Designing a minibinder for a MarR family regulator

The target is a DNA-binding MarR family transcriptional regulator from Bacteroidota.

Target sequence: MDFTPVIIKIRRIVRSINLESKKVQKEYGVSIPQLLCLEYLKEAPNYQATQRMIRDHLRLNSSTMTGIINRLEKKGYVARLPKSGDKRVTNIALTSSGERILTHTPDLMQKRLDVKLRSLSDEEINKINSALDTLIDMLEIEDIDASPVLTGGEENVRDF

Starting binder sequence: MDKKEEKEQKKEIKEDLKDSFEEFKKENSAKSFIHFRGGLSLASRFFKDGGKYDLEFEEINEKELIKKAKKVLEKEYKKLLKKLD

A model of the two together, with the target as the first chain:
């Protein structure tokens, strides 16, 4: 049996993810991790969160999180607001401009896939999971970090 | 920061500040207040000077908070907008 179609399907998925990441960066000037940070803030109480809360949600180290926040602040998408009564606590708040960039968010492949997966039966989901588990075992990649920042290894944000 | 980056950053800050001010005036809501406060903070940090916000977060009455914020924040808005010109 010819197994070339399996390899081609994997290549198509990987290339599609990479192309989308590059498109977002080119058209909106933000990385996927930056976009995820803005989305977290939009859903947070009063559109604010501490850097620690964002870091923990995105599963990033502190220096990477600081870099993301600094770049977003430079672009005007987030602002640092000191909390009244405790100057050591700084909340990161979504700005008006940051919310507008989210309304122009492209229809991300992951979001489209999520919608379609939710319509499948448990049996169909189990078949997909089983097939993917087999591929992951063959590739020996079960220990790779698959946090919401899947493109994090390529998330080095260019200065604007 | 080179001159080109500074000019672009200043433009983004000014646009956000003006938009958030108009949003705050129109909606007079907790969300628009947060946005406007964010715009003021961005501008203040850009110049490394700016007014402190005297509003206390422990006030629970949203209408009272917004009423106090309007006078103080409009003064800071005018000051920072002039500097951004």
């Amino acid at each position: 049996m010819d197994f070339t179609p399996v390899i081609i399907k994997i290549r198509r998925i990987v290339r599609s993810i990479n192309l989308e990441s590059k498109k977002v960066q080119k058209e909106y000037g933000v990385s996927i991790p930056q976009l995820l940070c803005l989305e977290y803030l939009k859903e947070a109480p009063n559109y604010q969160a501490t850097q620690r809360m964002i870091r923990d949600h995105l599963r990033l180290n502190s220096s990477t999180m600081t870099g993301i926040i600094n770049r977003l602040e430079k672009k005007g998408y987030v602002a640092r607001l000191p909390k009244s009564g405790d100057k050591r606590v700084t909340n990161i708040a979504l700005t008006s401009s940051g919310e507008r960039i989210l309304t122009h968010t492209p229809d991300l492949m992951q979001k489209r896939l999520d919608v379609k997966l939710r319509s499948l039966s448990d049996e169909e989901i189990n078949k997909i999971n089983s097939a993917l588990d087999t591929l992951i075992d063959m590739l020996e990649i079960e220990d790779i970090d698959a946090s919401p920042v899947l493109t994090g290894g390529e998330e080095n944000v260019r200065d604007f | 920061m080179d001159k080109k980056e500074e000019k672009e950053q200043k433009k983004e800050i000014k646009e956000d500040l003006k938009d958030s001010f108009e949003e705050f005036k129109k909606e007079n809501s907790a969300k628009s207040f947060i946005h406007f406060r964010g715009g003021l903070s961005l501008a203040s940090r850009f110049f490394k000077d700016g007014g402190k916000y005297d509003l206390e977060f422990e006030e629970i009455n949203e209408k009272e908070l917004i009423k106090k914020a309007k006078k103080v924040l409009e003064k800071e808005y005018k000051k920072l907008l002039k500097k951004l010109d």

All structures here, and all verdicts on whether a substitution strengthens, weakens or preserves binding, come from computation rather than measurement.

What do K31Y, H35K and F57N do to the starting binder? They are predicted to be harmful and are dropped. On binder helix 2, K31 and H35 both bond to the target's E99, while the binder's loop residue F57 has no lasting contact. The candidate cannot be placed reliably, so disruption around that target glutamate is only a possible cause.

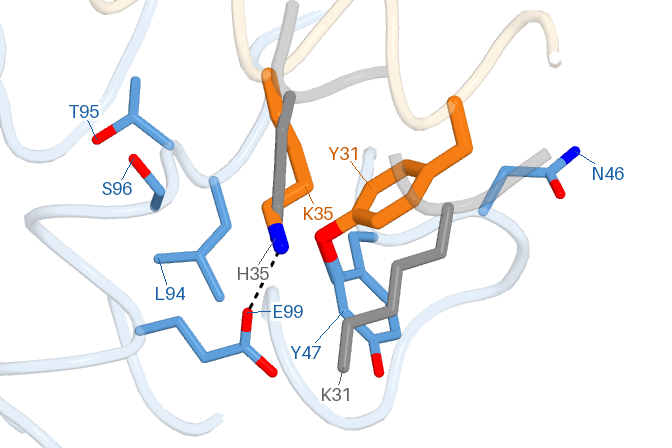
H35K and K31Y near target Y47, T95, S96 and E99, with old side chains gray, new ones orange and target residues blue. Each close-up shows one of several predicted models, with close polar atoms joined by dashes; the text follows the consensus of the predictions, so the two can differ.

How does the binder fare with Q9D, S20Q and I34N? It underperforms in silico, so the starting design stays. Binder Q9 originally rests against target K74, while binder S20 and I34 only graze the surface. No dependable pose emerges, but aspartate and asparagine are poor helix formers and may unsettle helices 1 and 2.

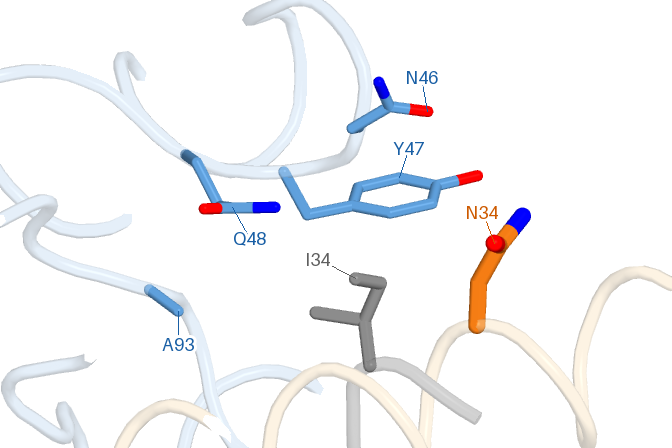
I34N laid onto the earlier pose, beside target N46, Y47, Q48 and A93.

What about E12M with E59Q? The modelled interaction gets stronger, and this becomes the best design so far. On binder helix 1, E12 hardly reaches target K75, whereas M12 packs against it, plausibly because methionine suits the hydrocarbon stretch of a lysine. Binder position 59 has no steady contact either way, though its contribution cannot be separated out.

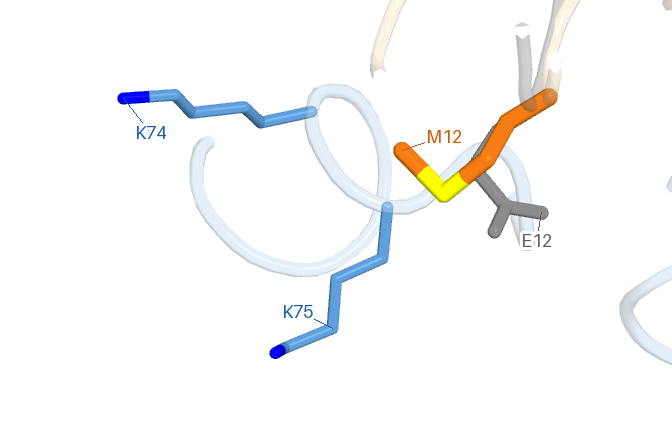
E12M beside target K74 and K75.

What follows from E5W, D16A and E23N? They are predicted to diminish binding sharply and are discarded. Along binder helix 1, E5 forms a salt bridge with target K74, D16 hydrogen-bonds to target S96 and S97, and E23 bonds to target S96. The new arrangement is uncertain, but alanine has no side-chain oxygen to accept hydrogen bonds, a likely part of the cost.

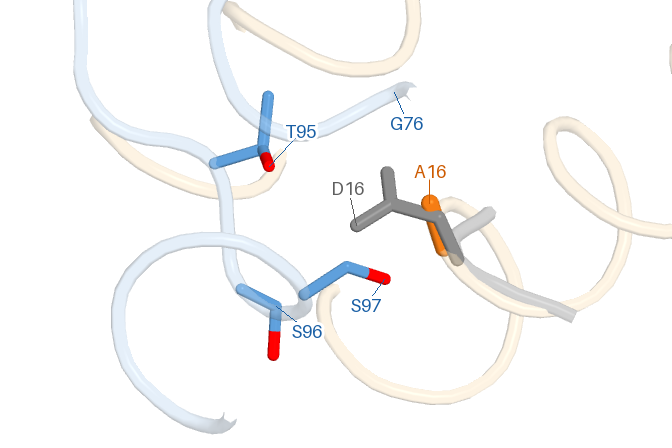
D16A laid onto the earlier pose, near target T95, S96 and S97.

How do H35Q and L42Y compare with the best design so far? The pair is predicted to be highly deleterious and is not kept. Binder H35 lies against target T95, S96 and E99, and binder L42 against target E73, G76, A79 and T95. With no trustworthy pose, one can only suspect that tyrosine crowds the leucine's site or that glutamine fits less snugly than histidine's ring.

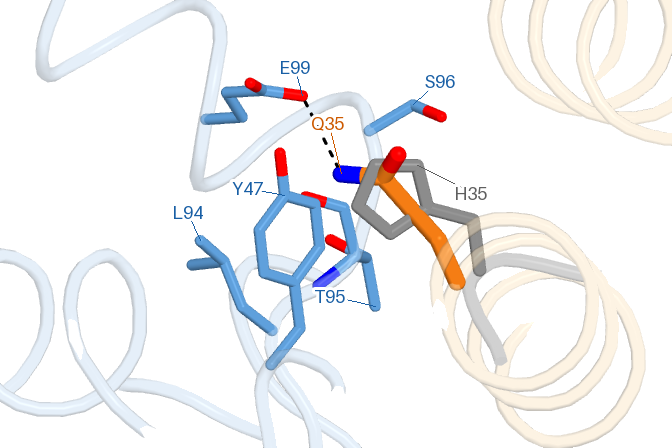
H35Q among target Y47, T95, S96 and E99.

What happens with D19N and R45A? The modelled interaction gets weaker, so neither stays. Binder D19 forms a salt bridge with target R100, which neutral N19 merely brushes. Binder R45 pairs with target E73 and leans on target R80, whereas A45 holds no contact, and binder L42 also loses touch with target E73. The missing charge pairs probably contribute.

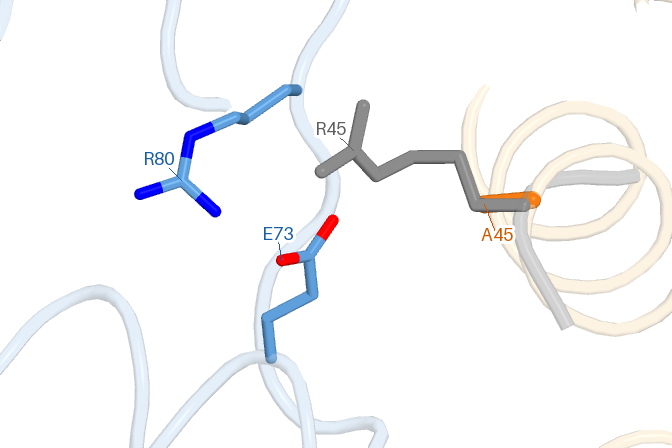
R45A beside target E73 and R80.

And S41N together with L42M? This candidate underperforms badly in silico and is set aside. On binder helix 2, S41 hydrogen-bonds to the backbone of target R80, in a strand, while binder L42 packs alongside. The candidate has no convincing placement. So close an approach may leave little room for asparagine, although methionine could also be responsible.

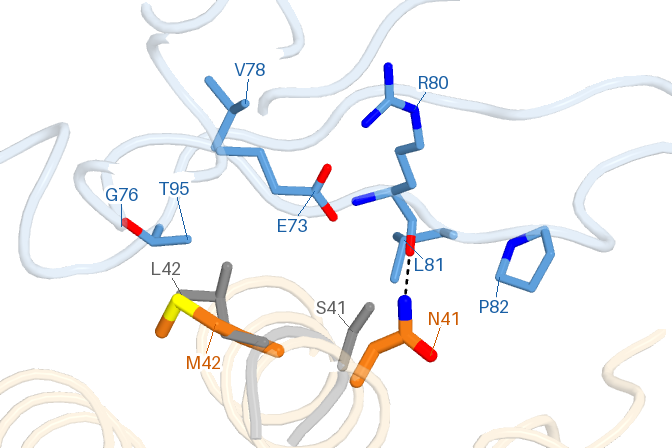
L42M and S41N near target E73, G76, R80 and L81.

What is the effect of E5M, S41E and E56D? They are predicted to be very harmful and go no further. The replaced binder residues contact target K74, R80 and S84, respectively, and where their successors sit is unresolved. A long, charged glutamate may fit poorly where serine meets the target backbone, and methionine cannot keep a salt bridge.

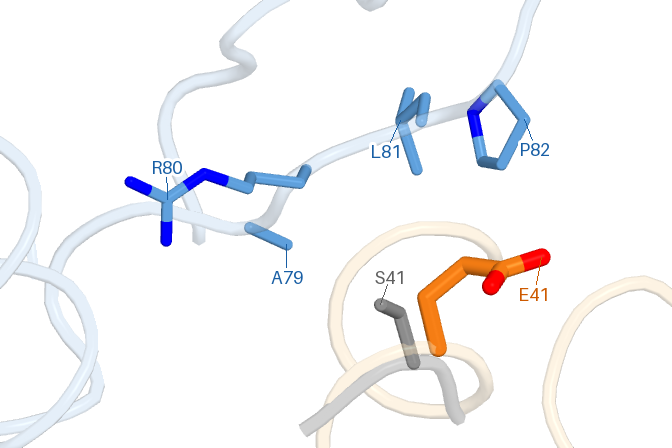
S41E beside target A79, R80, L81 and P82.

Where do E5P and I34M lead? They are predicted to diminish binding and are left behind. Binder M34 packs against target Y47, which I34 only skims, but binder P5 gives up the salt bridge to target K74. That loss, or proline's tendency to disturb a helix, seems to outweigh any benefit from the added packing.

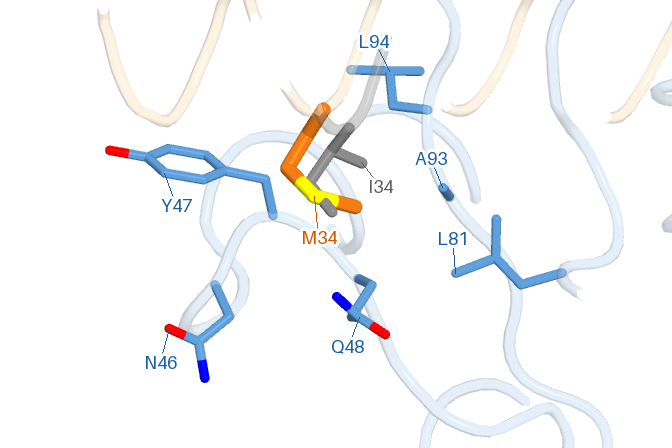
I34M among target N46, Y47, Q48 and A93.

What does D16E do alone? It is predicted to boost binding and joins the best design so far. Like the aspartate, binder E16 hydrogen-bonds to the backbone of target S96 and S97 and to the S97 side chain. Elsewhere, binder Q9 gains a bond to the backbone of target K74 and binder I34 settles against target N46, while binder L42 leaves target E73. The longer side chain may preserve the anchor while letting the helices seat better.

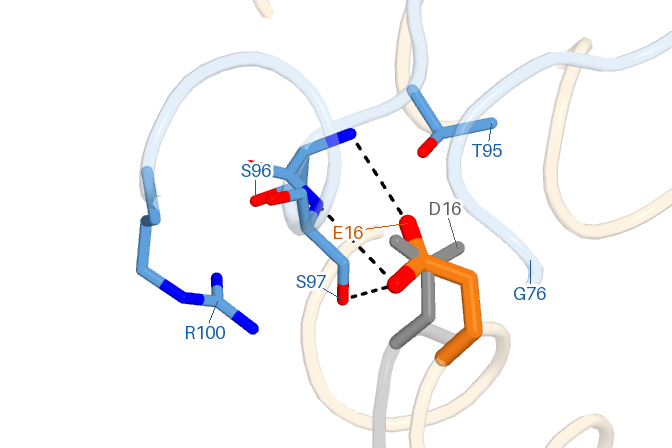
D16E near target T95, S96, S97 and R100.

How does a candidate with E8H, F21K and S41G perform? Its modelled interaction gets much weaker, and it is rejected. Binder G41 loses the hydrogen bond to target R80, and the pose shifts. Among other gains, binder H8 bonds to the backbone of target K75, but binder Q9, M12 and E16 lose contacts with target K74, K75 and the S97 backbone, respectively. Binder position 21 has no steady target contact, so lysine there might instead disturb the fold.

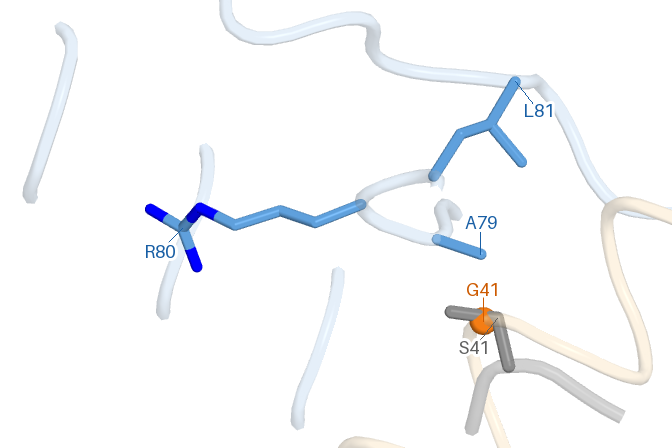
S41G beside target A79, R80 and L81.

What comes of E58L by itself? It is predicted to be strongly deleterious, so the glutamate stays. Binder E58 sits in a loop and only grazes target S84, yet the candidate yields no reliable complex. The contacts do not explain so large an effect.

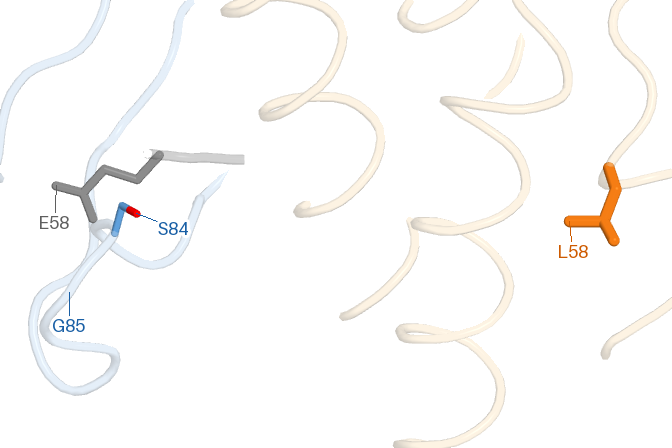
E58L laid onto the earlier pose, near target S84 and G85.

What if the binder takes E16R, E23R and S41P? Predicted binding diminishes greatly, and none is retained. Binder E16 and E23 hydrogen-bond at the start of the target helix bearing S96, where an acidic group suits exposed backbone amides. No pose is secure, but arginine presumably cannot fill that role, and proline lacks the hydroxyl that serine offers target R80.

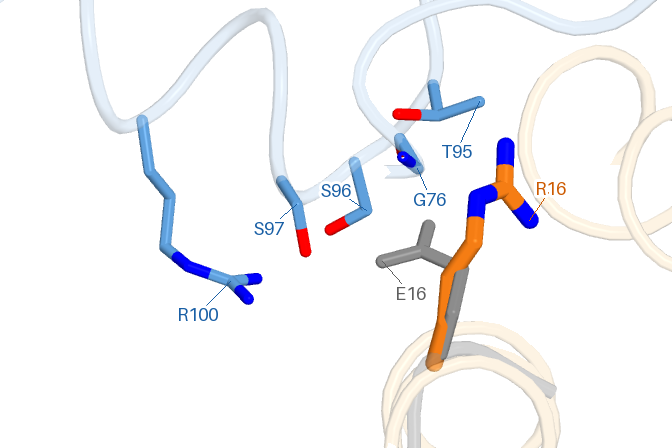
E16R laid onto the earlier pose, near target S96, S97 and R100.

How do Q9I, R37N and R45I turn out? They underperform by a wide margin in silico and are dropped. Binder Q9 bonds to the backbone of target K74, binder R37 lies against target L81, and binder R45 pairs with target E73. The new contacts cannot be read with confidence, but isoleucine's lack of polar groups and asparagine's shorter reach are plausible causes.

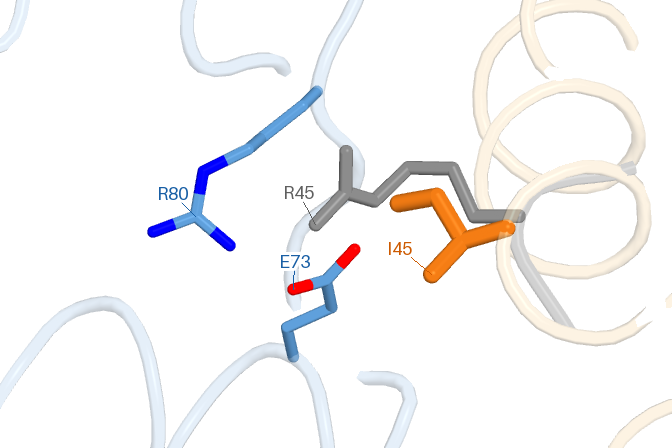
R45I laid onto the earlier pose, beside target E73 and R80.

What do E15D, G51S and D54N bring? Together they are predicted to be helpful, and all are carried forward. Binder positions 15 and 51 have no stable target contact before or after, and position 54, on helix 3, rests on target P82 either way. Binder I34 even loses its packing against target N46, so the contacts leave the gain unexplained.

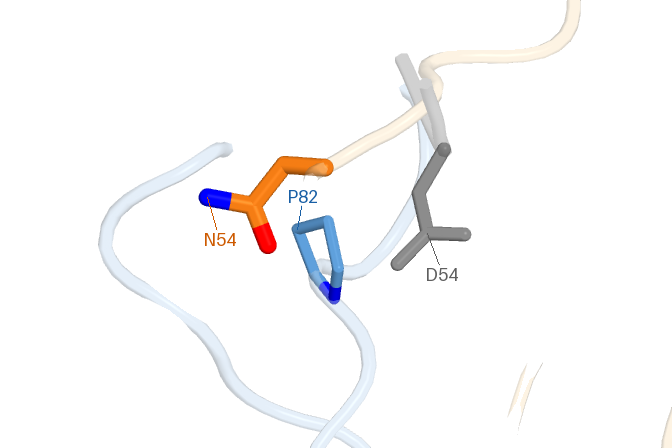
D54N beside target P82, with the old binder laid onto the new pose.

What is the verdict on M12H, E23W and E56Q? The modelled interaction gets far weaker, so the best design so far is unchanged. Binder H12 still touches target K75 but not G76, and binder W23 rests on target S96 without the former hydrogen bond. Binder Q56 loses a salt bridge to target K87, and binder Q9 its bond to target K74. These losses likely outweigh gains such as new contacts from binder E16 to target T95 and S96.

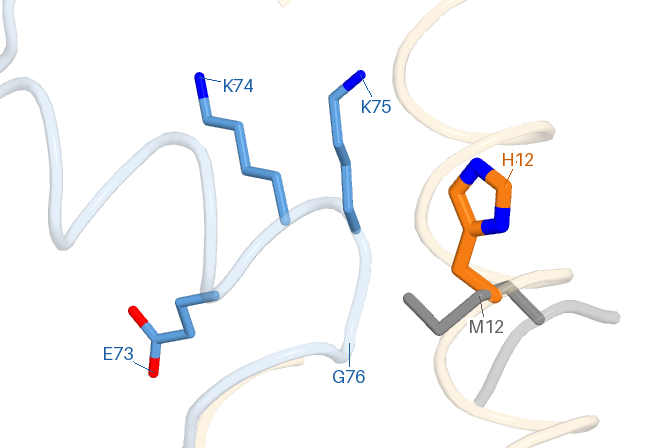
M12H near target E73, K74, K75 and G76.

How does the binder respond to M12V, K52L and Y53W? It outperforms the best design so far in silico and replaces it. On binder helix 3, Y53 has no steady contact, whereas W53 packs against target R80, L81, P82 and T90 and hydrogen-bonds to the backbone of target K87. Binder V12 still meets target K75, and binder position 52 stays out of contact. Tryptophan's broad ring and NH donor offer the likeliest explanation, though no candidate isolates that substitution.

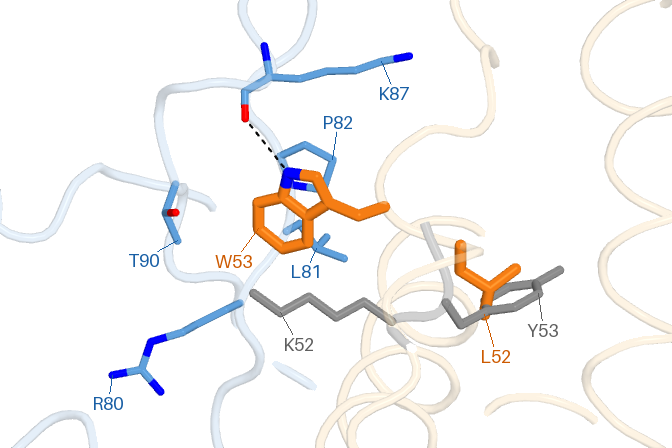
Y53W and K52L near target R80, L81, P82, K87 and T90, with the old binder laid onto the new pose.

This last candidate is the best overall and far outperforms the starting design in silico. It differs from it by E12V, E15D, D16E, G51S, K52L, Y53W, D54N and E59Q, and its interface is predicted with confidence.

Final binder sequence: MDKKEEKEQKKVIKDELKDSFEEFKKENSAKSFIHFRGGLSLASRFFKDGSLWNLEFEQINEKELIKKAKKVLEKEYKKLLKKLD

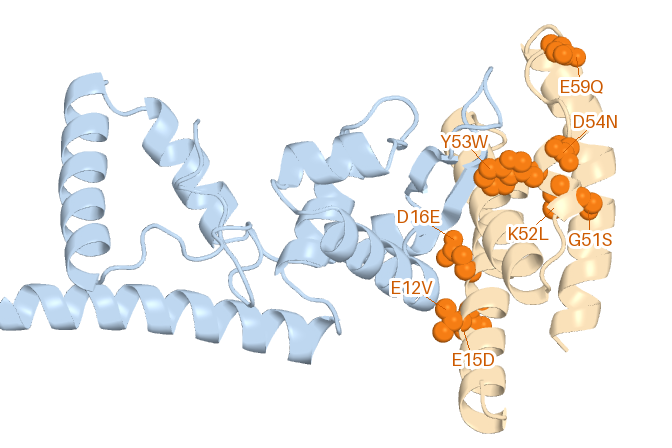
The whole final complex, with the target pale blue, the binder pale orange and side chains that differ from the start as orange spheres.

What, then, does this target want from a binder? On binder helix 1, the predictions favor an acidic residue at 16, glutamate over aspartate, to hydrogen-bond with target S96 and S97. Nearby, binder D19 pairs with target R100, binder E23 bonds to target S96 and binder Q9 reaches the backbone of target K74. A nonpolar methionine or valine at binder position 12 appears to suit target K75.

On binder helix 2, the favored designs keep a small hydrogen-bonding serine at 41 against the backbone of target R80, with leucine packing beside it at 42. Binder K31 and H35 engage target E99, binder R37 covers target L81, and binder R45 complements target E73. Beyond that helix, they have a large aromatic tryptophan at 53 against target R80 to P82, and a glutamate at 56 for target K87.

The predictions disfavor leucine at binder position 58, however peripheral it looks. They also disfavor candidates that replace binder S41, H35 or L42, remove the acids at 16 and 23, or give up salt bridges, although those lessons come from combined substitutions and are less certain for any single position.